# Fitting a minibinder to a nonpolar helix and a proline-rich tail

How can a small protein grip a surface with so few polar side chains to hold? This site combines a helix rich in leucine and alanine with a proline-rich tail at the other end of the chain. A partner has to cover those nonpolar groups and find many of its hydrogen bonds on exposed backbone.

The target is a cupin type-2 domain-containing protein from Nitrobacteraceae, and the binder is a 63-residue minibinder with three helices.

Target sequence: MMKKTIFGLSLAVLGLGAALAQQPAIKRTMLQKTDFPDGYAIVEAIAEITAGGAAGRHTHPGVETSYILEGEAELIIEGQPDRHLKAGDSFQIPAGVVHDAKVHGDKNLKVLGVYVVDKTKPLASPAP

Starting binder: MRLFERLARGLTEEQLEYAIYGYEEMVRTGKMQGRRLSPREMREVKAQLEILKRVYREKVEAQ

This is the structural model for those sequences.
Amino acid sequence: MMKKTIFGLSLAVLGLGAALAQQPAIKRTMLQKTDFPDGYAIVEAIAEITAGGAAGRHTHPGVETSYILEGEAELIIEGQPDRHLKAGDSFQIPAGVVHDAKVHGDKNLKVLGVYVVDKTKPLASPAP
Amino acid sequence: MRLFERLARGLTEEQLEYAIYGYEEMVRTGKMQGRRLSPREMREVKAQLEILKRVYREKVEAQ
Repeated sequence: MMKKTIFGLSLAVLGLGAALAQQPAIKRTMLQKTDFPDGYAIVEAIAEITAGGAAGRHTHPGVETSYILEGEAELIIEGQPDRHLKAGDSFQIPAGVVHDAKVHGDKNLKVLGVYVVDKTKPLASPAP
Repeated sequence: MRLFERLARGLTEEQLEYAIYGYEEMVRTGKMQGRRLSPREMREVKAQLEILKRVYREKVEAQ
């Protein structure tokens, strides 16, 4: 009885509400987006991760090629040795490869990210 | 499921990206905001994720 008068508690509404309320580990500010080539988009964004944080293991549906603007981090790319990177360094993530970035030091990590990705898929997907 | 699709179609492209990411996390972890999902709830979440992905693709392709 009371359950039905408390509209909005269905799994559909609760699940969608939870997903939309989640605070992302990476805050991305979109700078440029251009559809090219067919089926793909070129996305340029500033990615920020707070000091003490991590990106979390994730993938992109395409290639990432990026440049660190501020801070330092351990870059962890599956199949490659871990790298310590800092402002002034660049890196590339092969399409679909699971990676993470763990922020070191007391500065936020700020990255100029460029992604060439399947435009029909979200820019990022979490990985196990 | 008709209700969920209507809700999904009302979201912006950006909101759909957030929703898809969050649903993928629920599938991976088996949890919604720390609460363990039952097998029935997991089946519903997986079905809802597929709807979100389809709506997202359609919205992007319509632009």

All structures and outcomes here are computed rather than measured, with each effect inferred by comparing how a model rates the predicted interfaces. Each round mutates the binder and compares the result with the baseline, the best design up to that point.

## 1. What does E24→W do in the binder's second helix?

Predicted affinity decreases sharply. Glutamate hydrogen-bonds to target S125 and rests against P126, whereas tryptophan keeps only the proline contact. Nearby, binder Y21 loses target A124 and S125, and binder E25 loses P126. The large indole probably crowds the tail away from its neighbors, and the starting design remains the baseline.

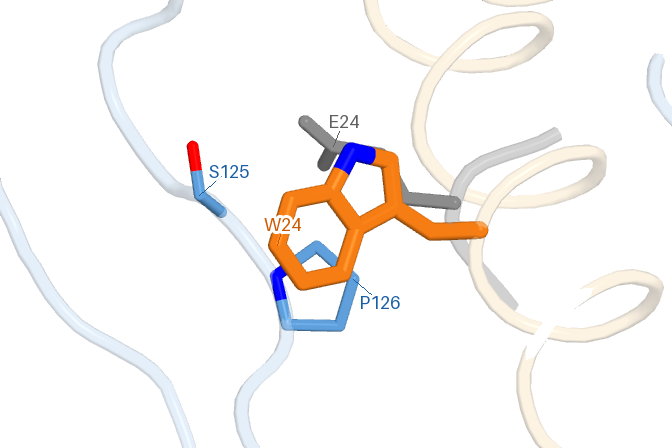
E24→W beside target S125 and P126, with the old side chain in gray, the new one in orange and target residues in blue. These views use one predicted model apiece and draw its polar contacts as dashes; the description keeps to bonds found in a majority of the models.

## 2. How does L52→F fare in the third helix?

The mutation is predicted to be harmless, but no improvement. Phenylalanine reaches target L16, which leucine only grazes. However, binder L11 and Y23 give up their contacts with L16, and the salt bridge from binder E13 to target K33 disappears. Gains and losses appear to cancel, so L52 stays.

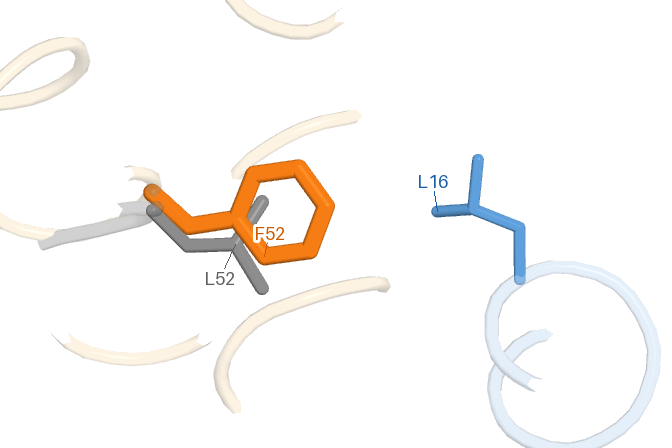
L52→F next to target L16.

## 3. What happens with E24→Y?

This variant is predicted to bind more weakly. Tyrosine lies along target P126, A127 and P128, but the S125 hydrogen bond is gone and the binder shifts position. Its E17 and I20 move from target P122 to P126. As with tryptophan, an aromatic ring here seems too bulky for the original arrangement, and E24 is retained.

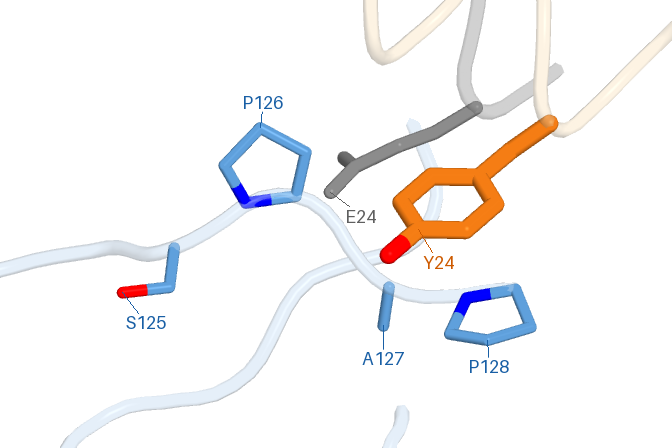
E24→Y along target S125, P126, A127 and P128.

## 4. What follows from Y21→M?

The result is a predicted loss. In the second helix, tyrosine spreads across target A124, S125 and P126, while methionine only brushes A124 and P126. Binder E25 also loses P126. A flexible chain is likely a poor substitute for a flat ring against this extended tail, so Y21 stays.

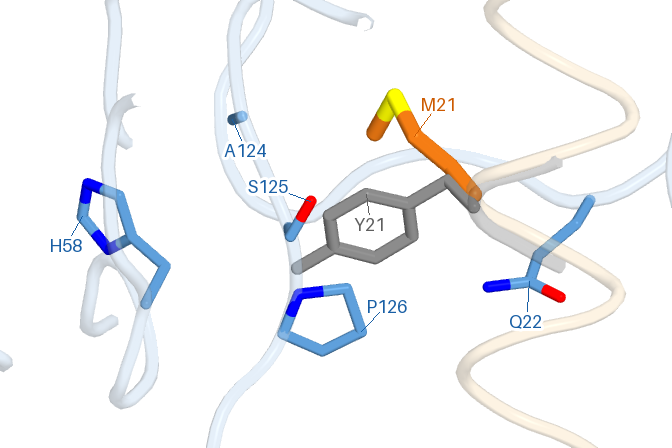
Y21→M near target A124, S125 and P126.

## 5. What is the effect of F4→I in the first helix?

Predicted affinity increases, and I4 enters the baseline. Phenylalanine touches target A12 and L16, but isoleucine touches only A12, so the contacts do not explain the gain. A compact aliphatic side chain may simply sit more comfortably against the target helix.

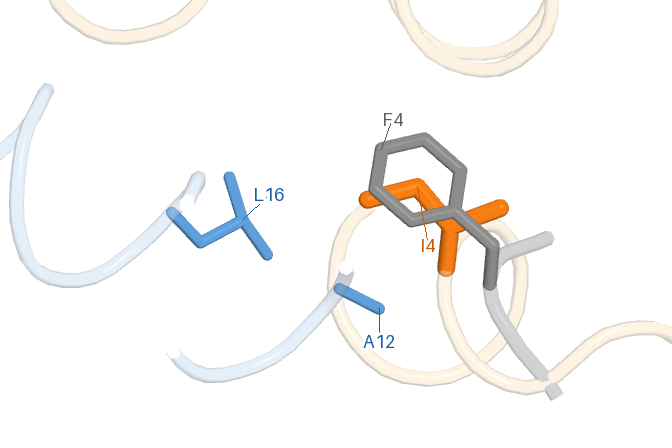
F4→I facing target A12 and L16.

## 6. How does the design respond to Y18→Q?

The mutation is predicted to be helpful and is carried forward. Tyrosine at this second-helix position leans on target P24. Glutamine instead lies against target L20 and hydrogen-bonds to its backbone. Backbone groups at the end of a helix often lack partners, which may be why an amide suits this spot.

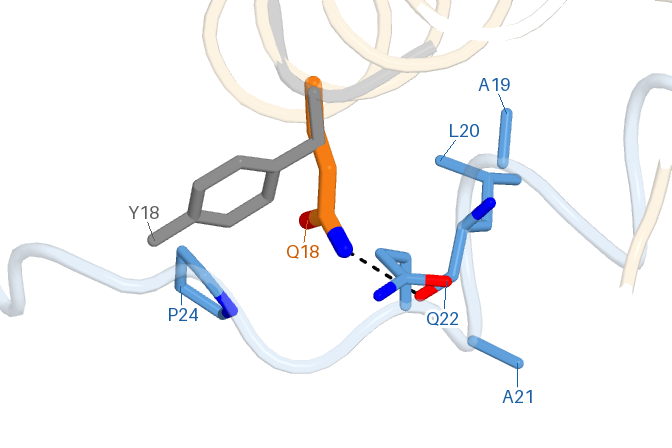
Y18→Q near target A19, L20, Q22 and P24.

## 7. What comes of M32→T in the loop after the second helix?

Predicted affinity decreases. Methionine covers target L14 and A18, while the shorter threonine makes only glancing contact with A18 and Q22. Binder Q18 also loses its hold on target L20. The loop apparently needs a long nonpolar side chain to reach the target helix, and M32 is kept.

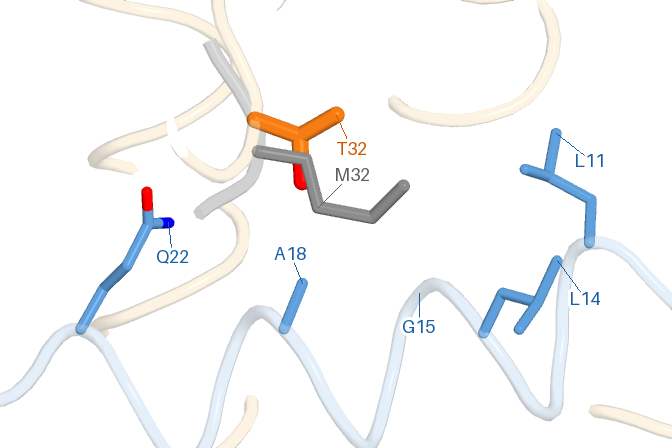
M32→T beside target L14, A18 and Q22.

## 8. What does Q15→S change?

Predicted affinity is essentially unchanged. In the current baseline, this glutamine early in the second helix hardly meets target L20, and the same is true of serine. There seems to be little interaction to lose, and the baseline keeps Q15.

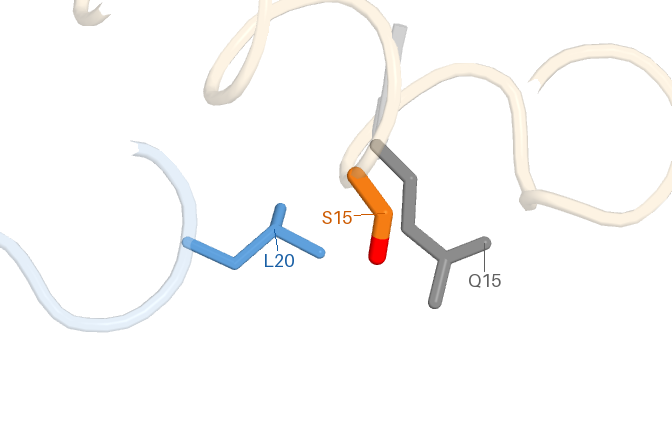
Q15→S near target L20.

## 9. How does Y21→N compare with the baseline?

It is predicted to bind more weakly and is set aside. Asparagine hydrogen-bonds to the backbone of target A124 and still touches P126, but lacks tyrosine's broad coverage. Binder E24 loses its bond to target S125, and binder E25 loses P126. Together with the methionine result, this suggests that the ring supports a whole patch of interface.

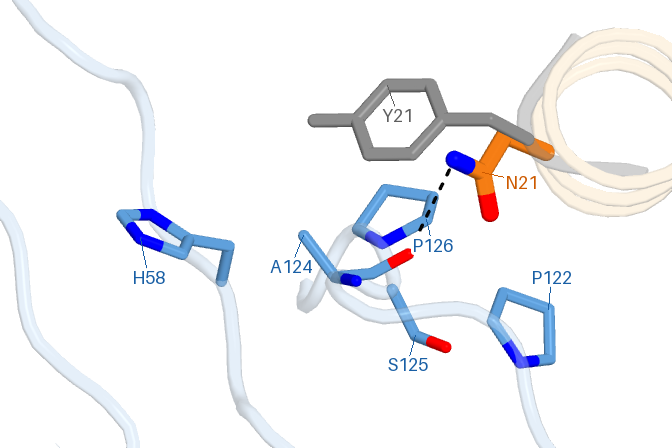
Y21→N with target A124, S125 and P126.

## 10. What happens in the third helix with Y56→M?

The mutation is predicted to be harmful. Tyrosine lies against target T120, K121 and P122, whereas methionine finds no lasting contact with the target. Aromatic faces pair well with proline rings and the aliphatic stem of lysine, so hydrophobicity alone is probably not enough here. Y56 remains.

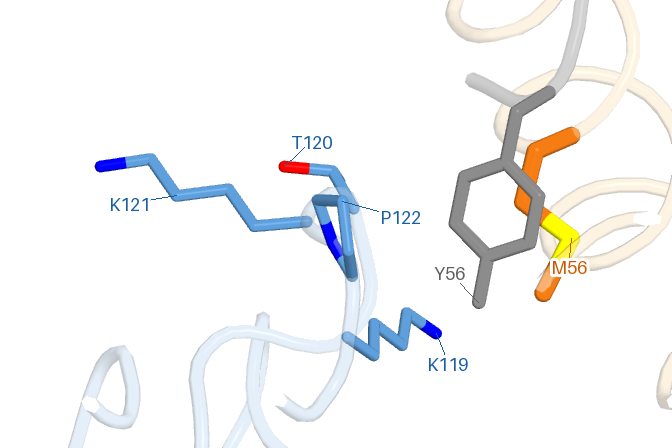
Y56→M opposite target T120, K121 and P122.

## 11. Where does E41→F lead?

It leads to a predicted loss. Despite its charge, this third-helix glutamate lies against target F7 and L11, presumably through its methylene groups. Phenylalanine loses F7 and scarcely reaches that leucine, while binder Q18 lets go of target L20. The rigid ring seems to fit poorly despite its nonpolar surroundings, so E41 stays.

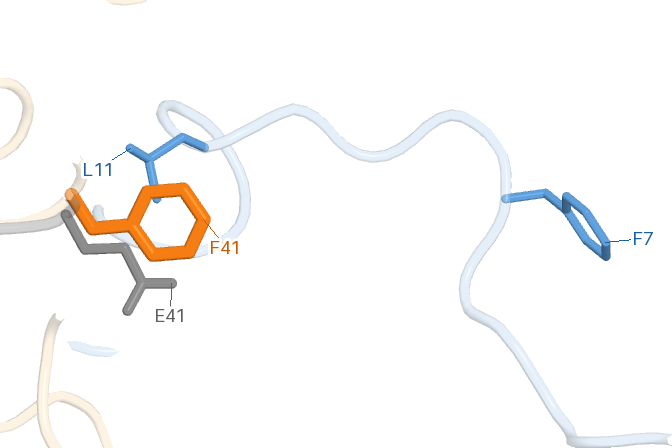
E41→F near target F7 and L11.

## 12. What do R28→I + V60→A do together?

The pair gives a predicted gain, and both mutations join the baseline. Late in the second helix, arginine touches only target P128, whereas isoleucine covers P126, A127 and P128. In the third helix, alanine has only a faint version of valine's contact with target K119. Binder Q18 also adds a hydrogen bond to the backbone of target A19. Better nonpolar coverage of the prolines is a plausible cause, but neither mutation is tested alone.

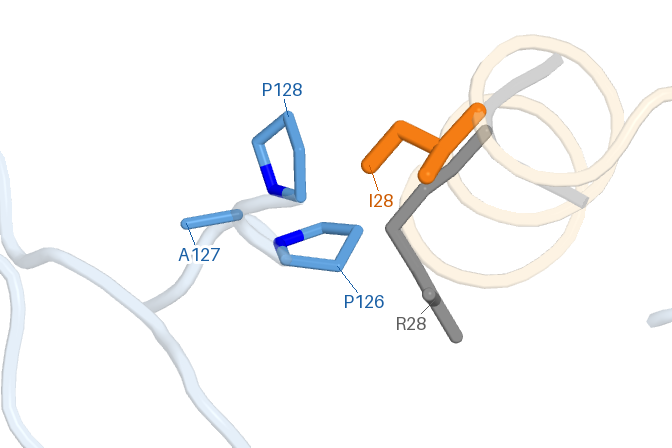
R28→I along target P126, A127 and P128.

## 13. What is the effect of L11→M in the binder's first loop?

The predictions show no clear change. Methionine contacts target L16 just as leucine does, and binder I4 and L52 also come against L16 without an overall benefit. Either nonpolar side chain seems adequate, and the baseline keeps its leucine.

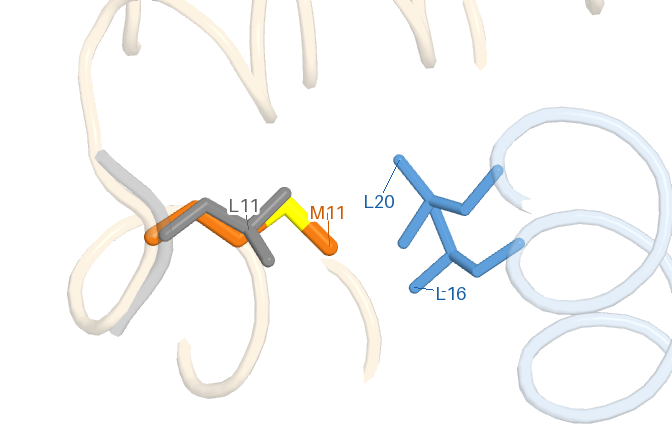
Binder L11→M beside target L16 and L20.

## 14. How does the binder's A19→G fare?

It is predicted to be harmless. Alanine and glycine in this second-helix position both only skim target L16, A19 and L20. Small contacts come and go elsewhere, suggesting that the methyl group adds little to the interface. Glycine generally makes helices less stable, and with no predicted gain it is not adopted.

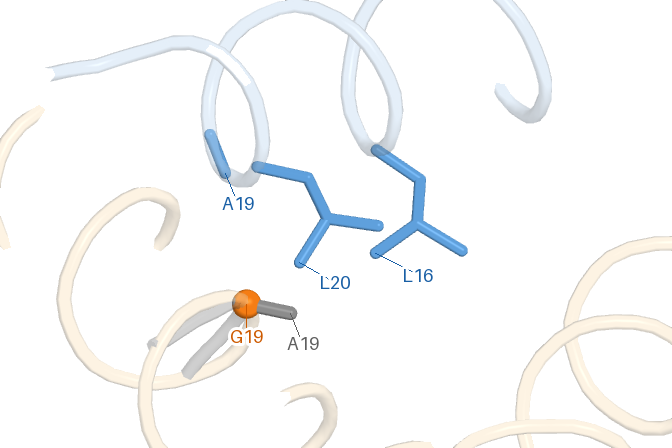
Binder A19→G facing target L16, A19 and L20.

## 15. What results from Y56→E?

A large predicted loss follows. Glutamate still touches target P122 but gives up tyrosine's contacts with T120 and K121, and it forms no salt bridge with the nearby lysines. The missing ring may explain why both replacements do badly, with a charge against proline perhaps costing more. Y56 is retained.

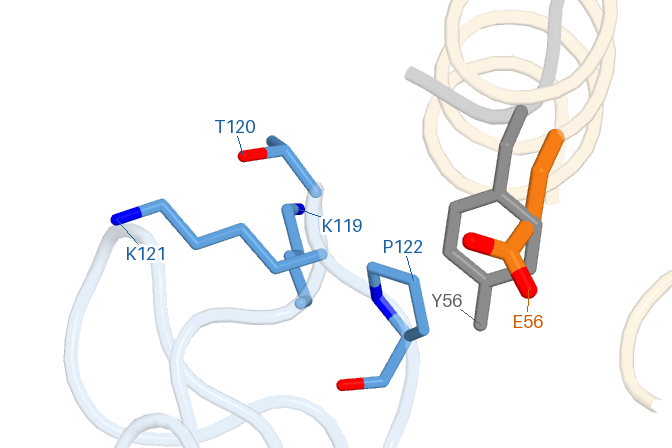
Y56→E near target K119, T120, K121 and P122.

## 16. How does the pair Q15→N + E24→V perform?

Predicted affinity holds about level, so the baseline stands. Asparagine sits closer to target L20 than glutamine does. Valine keeps glutamate's contact with target P126 but cannot hydrogen-bond to S125. That bond therefore looks dispensable in this pairing, pointing to bulk as the problem with aromatics at position 24, although N15 could be masking a cost.

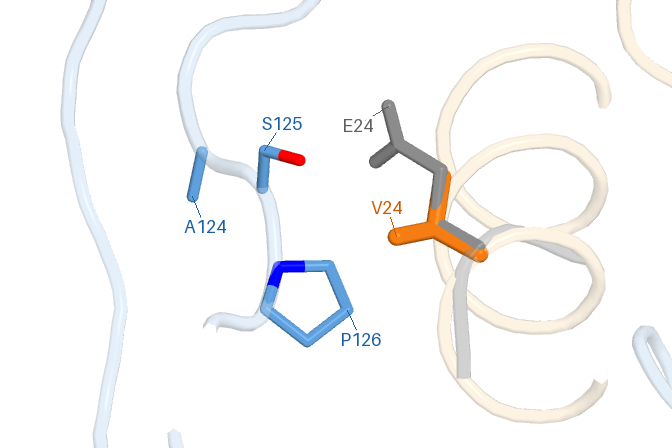
E24→V beside target A124, S125 and P126.

## 17. What happens with E17→Y + Q48→T?

The combination is predicted to be neutral and is not kept. In the second helix, tyrosine extends glutamate's contact with target P122 to L123 and A124. In the third, threonine largely withdraws from target A12, which glutamine touches. The two effects may offset each other, or both may be small.

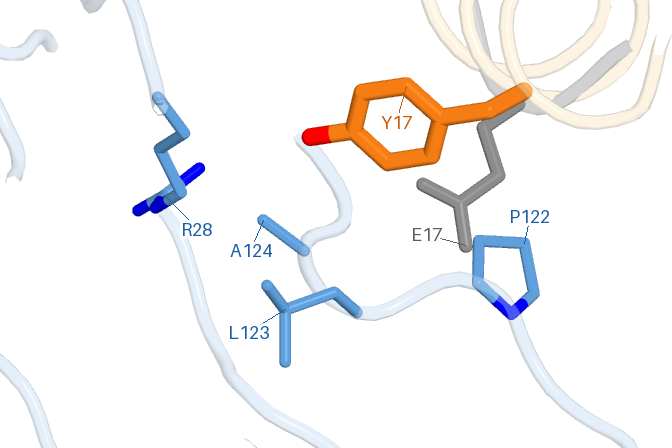
E17→Y along target P122, L123 and A124.

## 18. What comes of E17→D + I28→R?

This design is predicted to bind more weakly. Aspartate keeps target P122 and adds a hydrogen bond to the L123 backbone. Arginine again reaches only target P128, giving up isoleucine's contacts with P126 and A127. The result fits a preference for isoleucine, though aspartate may share the responsibility. E17 and I28 both stay.

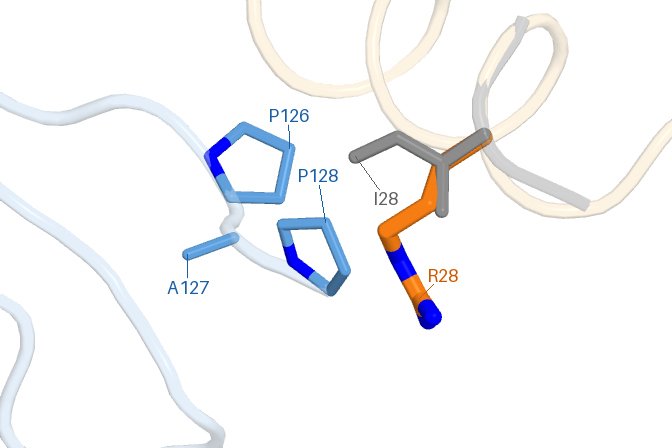
I28→R by target P126, A127 and P128.

## 19. What does I4→V do?

The mutation is predicted to be harmless, with no advantage. Valine contacts target A12 as isoleucine does, while binder L52 replaces binder L11 against target L16. Either compact, branched side chain seems to suit this position, and I4 remains.

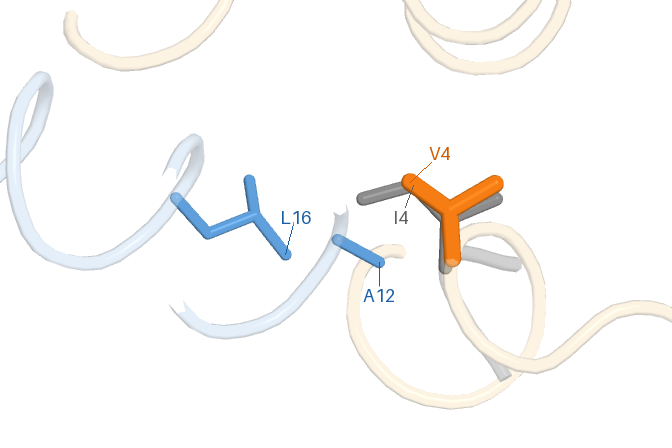
I4→V facing target A12 and L16.

## Which design comes out on top?

The best design is the baseline from round 12, carrying F4→I + Y18→Q + R28→I + V60→A. It is predicted to bind far more tightly than the starting design, and its interface is modelled with confidence.

Final binder: MRLIERLARGLTEEQLEQAIYGYEEMVITGKMQGRRLSPREMREVKAQLEILKRVYREKAEAQ

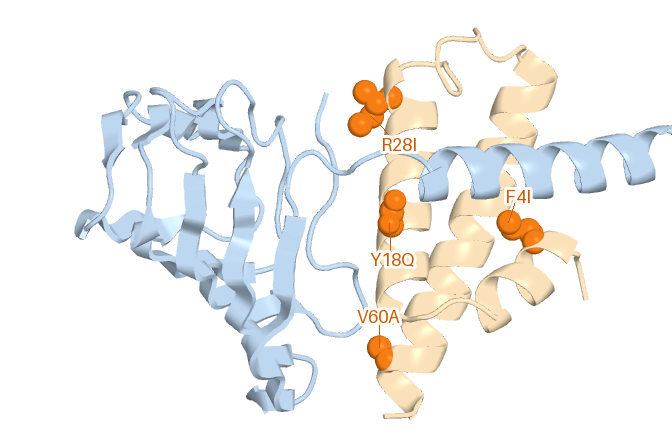
The whole final complex, with the target in pale blue, the binder in pale orange and side chains that differ from the start as orange spheres.

## What does this target want from a binder?

Along the target's tail, the predictions favor two aromatic anchors: binder Y56 against T120 to P122, and binder Y21 against A124 to P126. They favor a modestly sized side chain at binder position 24. Isoleucine at position 28 appears to suit the terminal prolines, though that evidence comes only from paired mutations.

Along the target helix, they favor a compact, branched residue at binder position 4 and a long nonpolar one at 32. Glutamine at 18 caps the helix end, bonding to the backbone of target A19, L20 and Q22 in the final model. Binder positions 11, 15, 19 and 52 tolerate the replacements tried.

The predictions argue against replacing either tyrosine anchor with a flexible or polar side chain, shortening binder M32 to threonine, or placing aromatic rings at binder positions 24 and 41. On this surface, a new hydrogen bond or a more hydrophobic residue is no guarantee of a predicted gain, because neighboring contacts can be lost in exchange.